# Reading a Helical Surface: A Nanobody Against SarZ

A binder for a helical surface faces a mixed chemical problem. Greasy side chains need to be covered, yet acids, amides and an arginine sit close by, and each of these wants a partner of suitable charge or polarity. The target here is SarZ from Dehalobacter, a transcriptional regulator of the helix-turn-helix type, and the binder is a nanobody. All structures and binding effects described below are inferred by computation; none has been observed in an experiment.

Target sequence, SarZ: MEDCIYKSSPYRSPGSRIAVLYRMDRDFFAKKLKEYCLGTSEMAVLLQLSYYRELSQDQISTNIVMDKTTLSKIVKKLLHKGHIYMVRDTQDNRVHLLGLTQKGQEMIPVLKDATAEWVSIISKGFEPEEITLFCNILDRMIVSVEAYEADQVNN

Starting nanobody sequence: EVQLQESGGGLVQAGGSLRLSCAASGRYVSRLVMGWFRQAPGKEREFVAEIQPSGSSTYYADSVKGRFTISRDNAKNTVYLQMNSLKPEDTAVYYCAARYKRWGFVPYWGQGTQVTVSS

Folding the sequences together gives this model.
């Protein structure tokens, strides 16, 4: 009885706070990207390609939390808008690689500037050490969920 | 907190070889995807290579394929970059970088080690 009644409340959990910040984050970037006709999922794909230059869709799906059906739709949009290109992998003709066009490369500073602005907003009034600790705690929470999920598969 | 420490940089003649090391310390470091980025003066930081936690899968930038080899020693939580057939255009500060699998960003960076390839 004690554990069920007294130890948790959804309004005191980090999950509710994370959900609120996530929605605010999405709203902020949606507004910032509106004049470029880009969505936040498109932003995520473009940033992946800025890190790695060329990736397959499987690699992008693995590197970020995005299912393959959603990713395929995003890739089609980015190809149509001319932000990315698609080529065959020279070592495996069955695989296509995605990379940034010049138009896509020119978006990267815009995306990075928007990210820096968001970081400035949410970090206001905190010491650098507080932000570092907070990020470390979030990282550990994500790793704990990944460990739990791995254990579920092995059972 | 994850911390990364690079070593092994230096001056080498074109055509020569150099081996970089990066030791990881902290919580859950055995689960890290580890790799290398580099930054030449006046240029953006660019991807070089990465290796999955198991060591079974590696990925290289086209500019270094066939010349650079990434490997890891999980007992020491250390990743290595063997750089062969070095060219002057490989001159850069090389940064060790790490993330957990399925993370869409790279949160952990070393301080960098200078590699200079002379003609």

Residues are numbered sequentially along each chain. The starting nanobody meets SarZ with all three of its variable loops, CDR1, CDR2 and CDR3, and with a few framework residues. Each mutant below is made from the working design, meaning the best design reached so far, and is compared with it.

## The polar patch at Tyr52 and the loop at Glu54

The first mutation is Arg99 to Lys, in CDR3. In the starting design, Arg99 hydrogen-bonds to the target's Tyr52 and Asn63. The mutation keeps the positive charge but changes the group that carries it. It is predicted to be harmful, so Arg99 stays. The modelled Lys99 still hydrogen-bonds to the target's Asn63 but no longer to its Tyr52. A likely reason is that lysine's single amine offers fewer hydrogen bonds than arginine's broader head group.

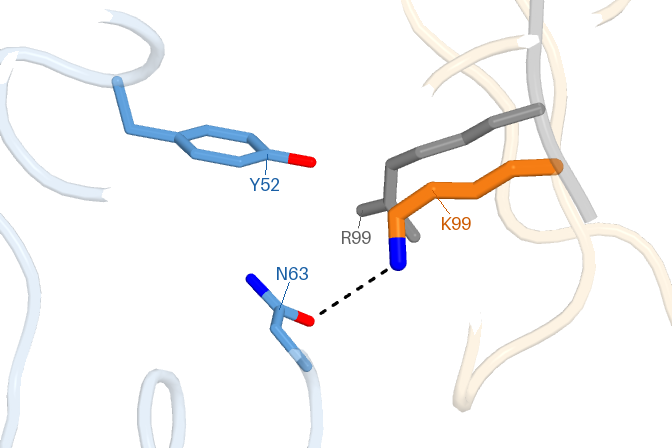
Arg99 to Lys beside the target's Tyr52 and Asn63, with the old side chain in gray, the new one in orange and the target's residues in blue. Each close-up shows one of several predicted models, with close polar atoms joined by dashes; the text counts only contacts that most of the models share.

In CDR2, Tyr59 lies against the target's Leu55 and Gln59, and its side chain hydrogen-bonds to the backbone of the target's Glu54. The next mutation, Tyr59 to Phe, removes only the hydroxyl. Predicted binding is essentially unchanged, and the working design keeps Tyr59. Phe59 still covers Leu55 and Gln59 but loses the bond to Glu54. The ring's contacts probably matter more here than that one hydrogen bond.

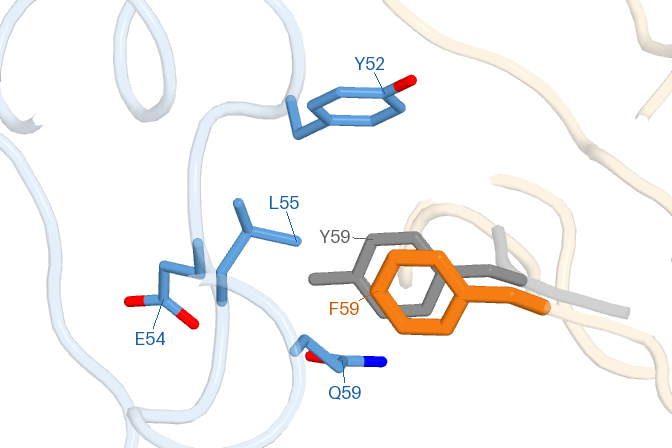
Tyr59 to Phe beside the target's Tyr52, Glu54, Leu55 and Gln59.

A second mutant at this position, Tyr59 to His, swaps the phenol for a smaller, more polar ring. The calculation again sees no real difference, and Tyr59 remains. His59 rests on the target's Leu55 and Gln59 and hydrogen-bonds to Gln59, while the binder's Lys65 gains contact with the target's Gln91. The new polar contact may offset the lost bond to Glu54.

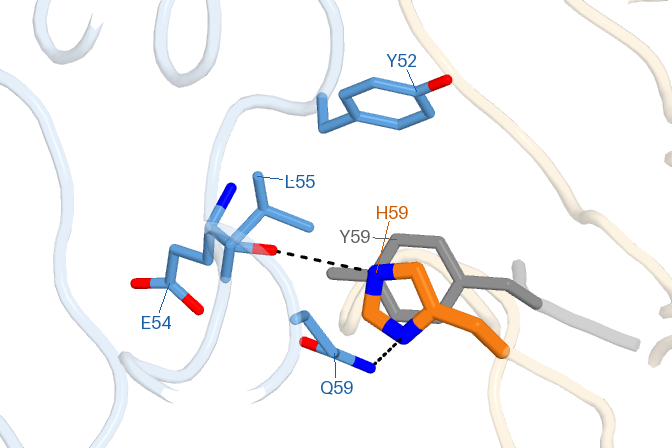
Tyr59 to His beside the target's Tyr52, Glu54, Leu55 and Gln59.

## CDR3 along the target's helices

Trp103 sits in CDR3 with its ring against the target's Asp139 and Ile142. It also hydrogen-bonds to the target's Glu146, and its backbone pairs with that of the target's Asn63. The mutation Trp103 to Ile replaces a large aromatic with a branched aliphatic chain. It is predicted to be harmless but no improvement, so Trp103 is retained. Ile103 still covers Asp139 and Ile142, though both hydrogen bonds are gone. Elsewhere in the binder, Tyr100 now touches Asp139 and Arg102 touches Glu146, contacts that may make up for the loss.

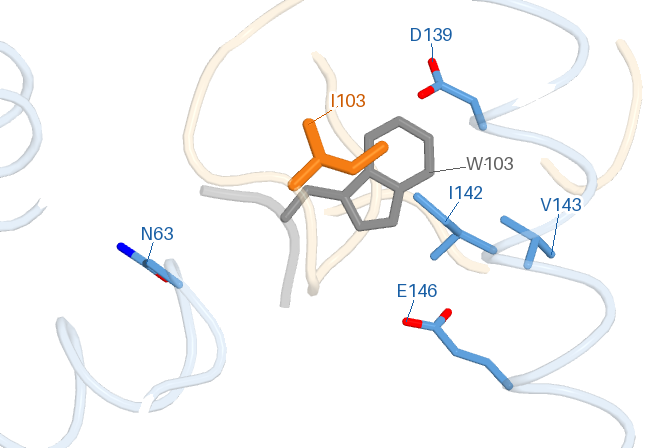
Trp103 to Ile beside the target's Asn63, Asp139, Ile142, Val143 and Glu146.

Next door, Arg102 makes only light contact with the target, near Thr62, Asn63, Ile64, Val65 and Glu146. The mutation Arg102 to Asp reverses its charge. This mutant is disfavored by the calculation, and Arg102 stays. Asp102 grazes Thr62, Asn63 and Val65, and the binder's distant Tyr59 loses its contacts with the target's Glu54 and Leu55. Placing a negative charge near the target's acidic Glu146 is a plausible cause.

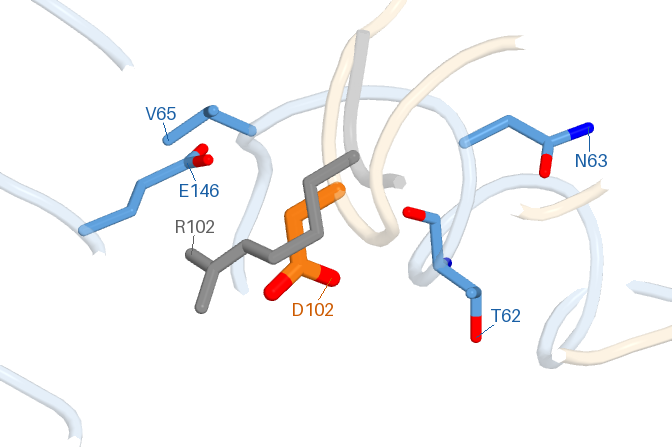
Arg102 to Asp beside the target's Thr62, Asn63, Val65 and Glu146.

Position 103 returns with Trp103 to Phe, which keeps an aromatic ring but makes it smaller and wholly nonpolar. As before, the residue being replaced covers the target's Asp139 and Ile142 and hydrogen-bonds to Glu146 and Asn63. Predicted binding stays level, and Trp103 is kept. Phe103 holds the contacts with Asp139 and Ile142 and forms neither hydrogen bond. As with isoleucine, nonpolar cover seems enough to hold the design's standing but not to raise it.

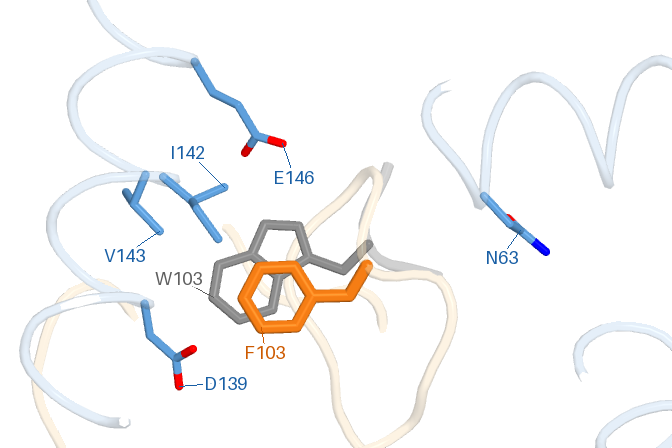
Trp103 to Phe beside the target's Asn63, Asp139, Ile142, Val143 and Glu146.

Tyr100, also in CDR3, lies against the target's Val143. The mutation Tyr100 to Phe strips off its hydroxyl. The calculation rates the mutant as neutral, and the working design does not change. Phe100 makes the same contact with Val143, which fits a hydroxyl that has no steady partner on the target in this design.

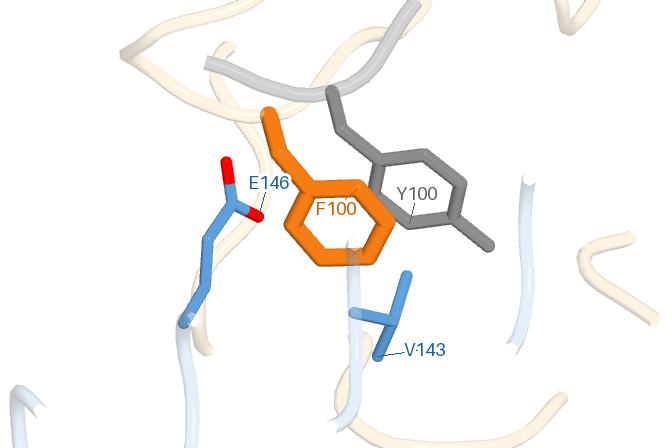
Tyr100 to Phe beside the target's Val143 and Glu146.

Phe105, further along CDR3, lightly touches the target's Tyr51. The mutation Phe105 to Glu puts a negative charge where there was an aromatic ring. It is expected to reduce affinity, so Phe105 remains. Glu105 brushes the target's Leu47 and Tyr51, and the binder's Tyr100 gains contact with Asp139. A charged group is probably a poor match for the nonpolar Leu47 and the ring of Tyr51.

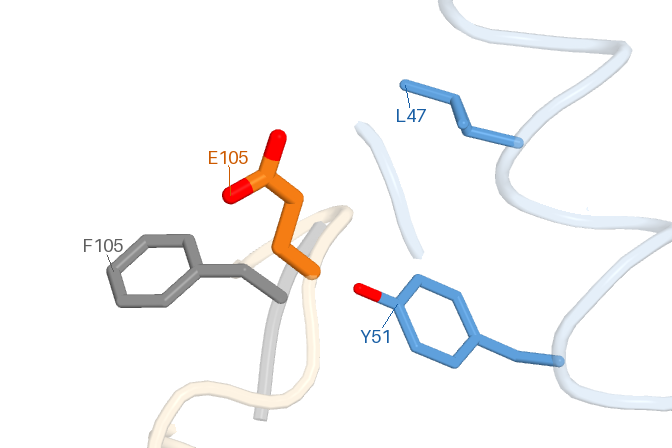
Phe105 to Glu beside the target's Leu47 and Tyr51.

## CDR1 beside Val143 and Glu146

Tyr28, in CDR1, rests on the target's Val143. The mutation Tyr28 to His substitutes a smaller, more polar ring. Predicted binding is neither stronger nor weaker to any meaningful degree, and Tyr28 stays. His28 keeps the contact with Val143, so either ring appears able to cover this small aliphatic side chain.

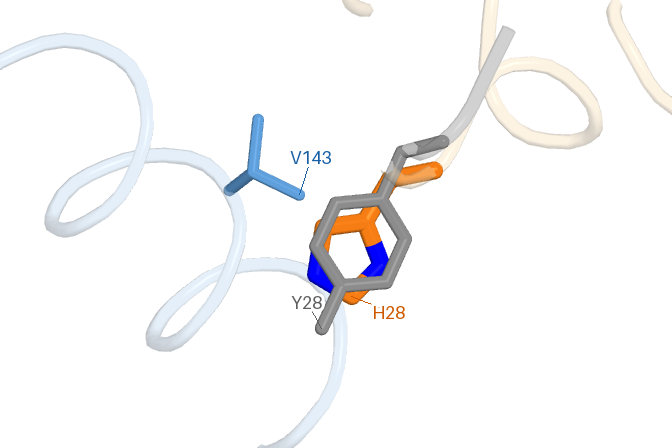
Tyr28 to His beside the target's Val143.

Arg31, in the same loop, forms a salt bridge with the target's Glu146. The mutation Arg31 to Pro removes the charge and most of the reach. It is predicted to be harmless, with no gain to carry forward. Pro31 has no lasting contact with the target, but the binder's Lys65, in the framework, picks up a salt bridge with the target's Asp89 and contact with Gln91. These may compensate, or the original salt bridge may have contributed little.

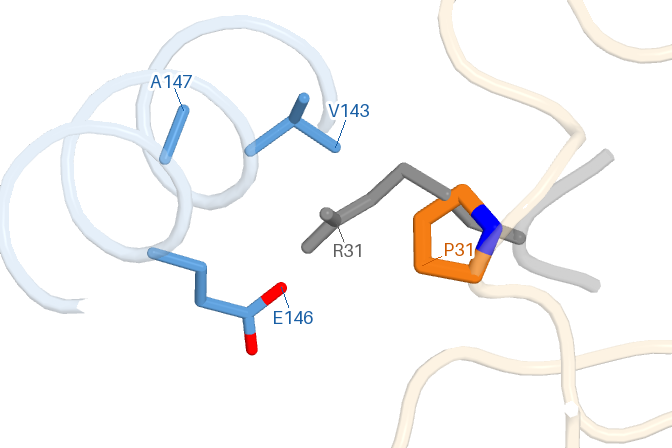
Arg31 to Pro beside the target's Val143, Glu146 and Ala147.

## CDR3 and its CDR1 neighbor

A third mutant at position 103 is Trp103 to Tyr, which trades the indole for a phenol. The tryptophan still has the contacts described earlier: the target's Asp139 and Ile142 under its ring, and hydrogen bonds to Glu146 and Asn63. This mutation is predicted to be helpful, and Tyr103 enters the working design. Tyr103 keeps the backbone pairing with Asn63 and the cover over Asp139 and Ile142, and exchanges the bond to Glu146 for one to Asp139. The binder's Tyr28, Arg31 and Tyr100 also gain contacts, with Arg140, Val143 and Asp139 respectively. The hydroxyl, which phenylalanine and isoleucine lack, is a reasonable explanation.

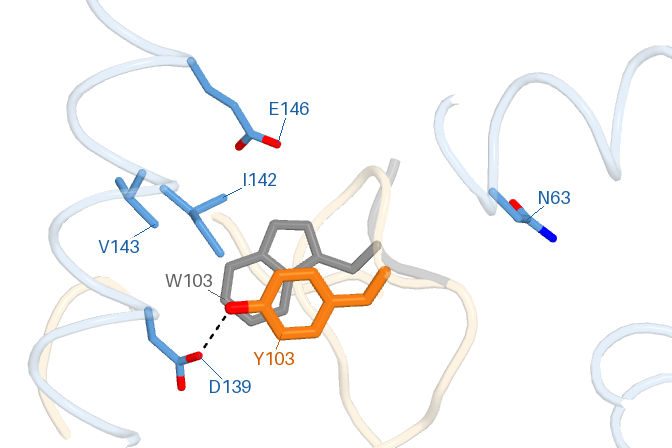
Trp103 to Tyr beside the target's Asn63, Asp139, Ile142, Val143 and Glu146.

Leu32 lies in CDR1 and has no lasting contact with the target in the working design. The mutation Leu32 to Tyr makes the side chain larger and more polar. Predicted binding is far weaker, and Leu32 is kept. Tyr32 touches nothing on the target either; the losses are in CDR3, where Gly104 gives up its backbone pairing with Asn63 and Val106 its contact with Tyr51. The added bulk may disturb the binder's own loops.

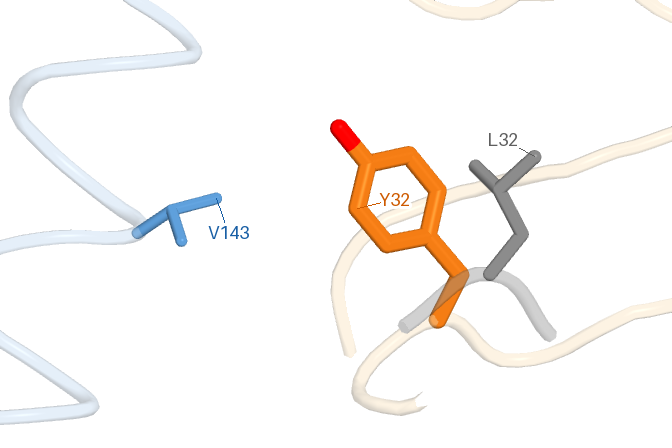
Leu32 to Tyr beside the target's Val143.

Phe105 now lightly touches the target's Gln48 and Tyr51. The mutation Phe105 to Val keeps the position nonpolar but removes the ring and much of the volume. It is strongly disfavored by the calculation, and Phe105 stays. The model does not settle on a reliable placement for this mutant, so there are no new contacts to interpret. Lost aromatic bulk is a possible cause, but only a tentative one.

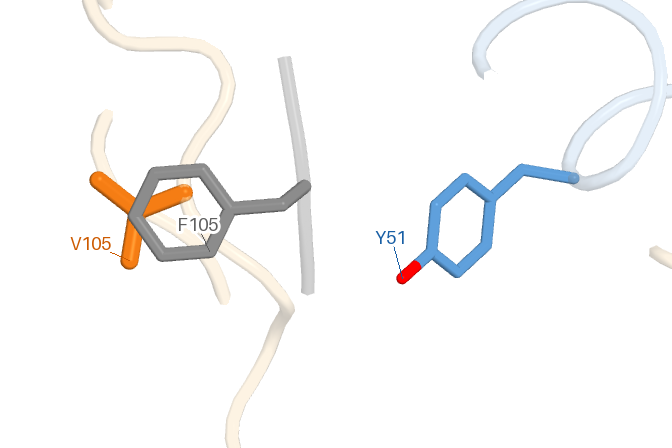
Phe105 to Val beside the target's Tyr51, with the mutant laid onto the earlier design's pose.

Tyr108, near the end of CDR3, hydrogen-bonds to the target's Asp139. The mutation Tyr108 to Ser keeps a hydroxyl but on a much shorter side chain. It is expected to reduce affinity greatly, and Tyr108 remains. Ser108 has no lasting contact with the target, and Tyr103 loses its own contacts with Asp139. Although Arg31 and Phe105 gain contacts with Ala147 and Tyr51, Val106 leaves Tyr51. Serine is probably too small to replace the tyrosine.

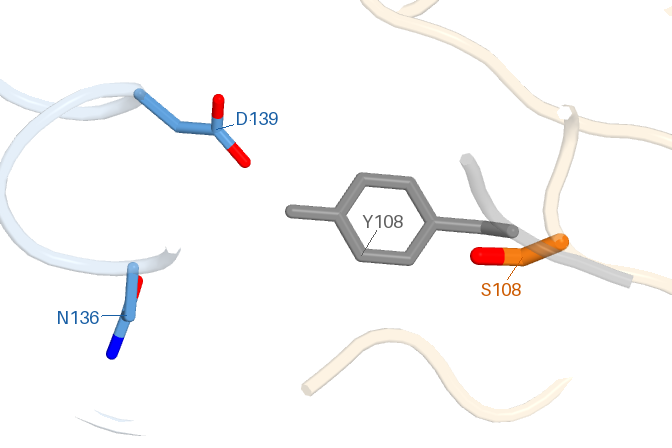
Tyr108 to Ser beside the target's Asn136 and Asp139.

## The helix from Asp139 to Asp151

In the current working design, Arg31 lies against the target's Val143. The mutation Arg31 to Tyr replaces a flexible positive chain with a polar aromatic one. Predicted binding is far stronger, and Tyr31 joins Tyr103 in the working design. Tyr31 covers the target's Ala147, Ala150 and Asp151 and hydrogen-bonds to Asp151. Nearby, Tyr28 shifts from Arg140 to Ser144 and Ala147, Leu32 reaches Val143, and Arg27 leaves Arg140. An aromatic ring with a hydroxyl suits small alanines next to an acid.

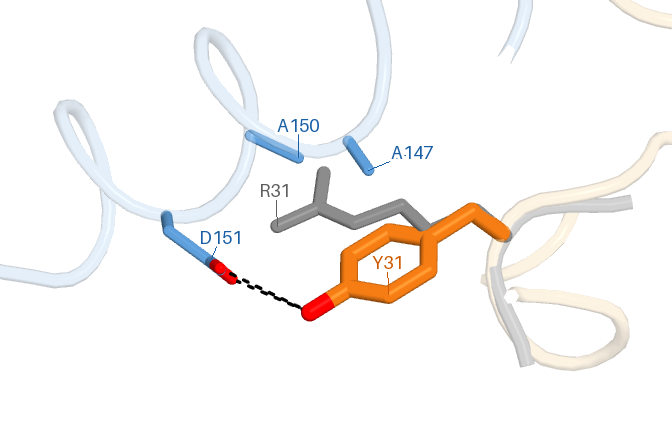
Arg31 to Tyr beside the target's Ala147, Ala150 and Asp151, with the old binder laid onto the new pose.

Tyr100 has meanwhile become busier, touching the target's Asp139, Ile142 and Val143 and hydrogen-bonding to Asp139. The mutation Tyr100 to Pro gives up the aromatic ring and the hydroxyl. It is nonetheless favored by the calculation, and Pro100 is carried forward. Pro100 still covers Ile142 and Val143. Backbone hydrogen bonds to Gln48 and Asn63 pass from Tyr103 to Gly104, while Tyr31 loses contact with Asp151. A compact nonpolar residue may suit the two aliphatic side chains, though the contacts alone do not fully explain the gain.

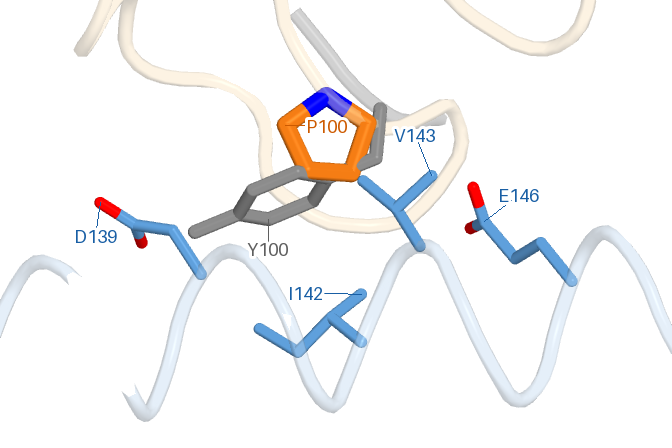
Tyr100 to Pro beside the target's Asp139, Ile142, Val143 and Glu146.

Leu32 now rests on the target's Val143. The mutation Leu32 to Val shortens the side chain slightly while keeping it aliphatic. Predicted binding is about the same, so Leu32 stays. Val32 preserves the contact with Val143, and Tyr31 regains Asp151, while the binder's Asp62 comes near the target's Glu54, an unhelpful pairing of like charges. The similar character of the two side chains fits the neutral result.

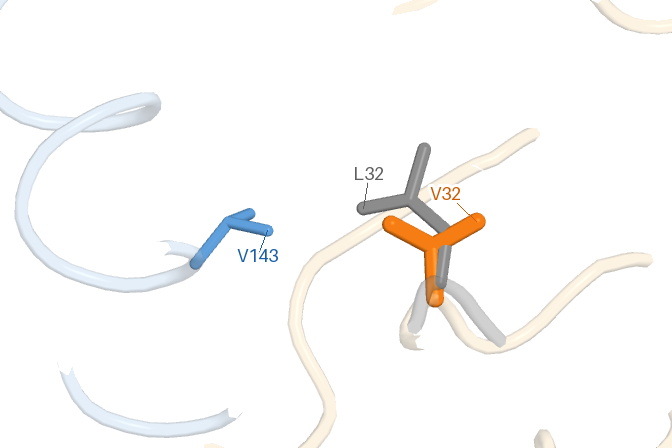
Leu32 to Val beside the target's Val143.

## What this surface asks of a binder

The best design carries Tyr31, Pro100 and Tyr103, and its predicted binding is far stronger than that of the starting nanobody.

Final nanobody sequence: EVQLQESGGGLVQAGGSLRLSCAASGRYVSYLVMGWFRQAPGKEREFVAEIQPSGSSTYYADSVKGRFTISRDNAKNTVYLQMNSLKPEDTAVYYCAARPKRYGFVPYWGQGTQVTVSS

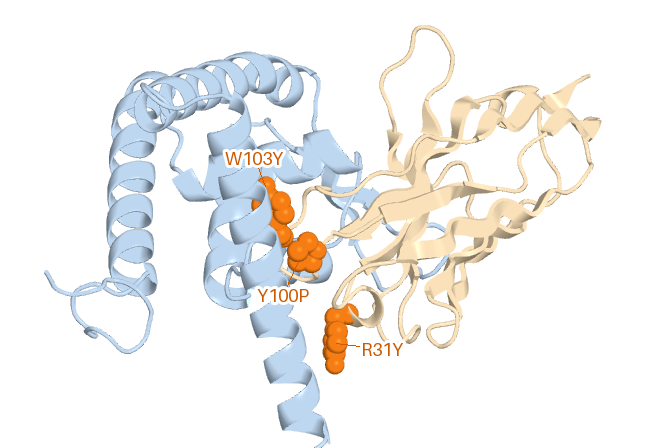
The whole final complex, with SarZ in pale blue, the nanobody in pale orange and the side chains that differ from the start as orange spheres.

The predictions favor tyrosine at position 31, where it meets the target's Ala147, Ala150 and Asp151; arginine and proline rank alike in the starting design. Position 100 favors compact, nonpolar proline over Ile142 and Val143. At position 103, tyrosine outranks tryptophan, with phenylalanine and isoleucine no better than tryptophan. Its direct role is less certain in the final model, where Tyr103 no longer shows a lasting contact.

Arginine is preferred at 99, facing Tyr52 and Asn63. At 102 an acid is best avoided: the final model places Arg102 in salt bridges with the target's Glu146 and Glu149. Position 105 wants phenylalanine against Leu47 and Tyr51, not glutamate or, more tentatively, valine. Tyrosine at 108 should not be cut down to serine. Positions 28 and 59 accept more than one ring, while 32 favors a modest aliphatic residue over tyrosine.

In short, the predictions favor rings with a polar edge where small or greasy residues border acids, positive charge near Glu146, and no added bulk behind the contact loops.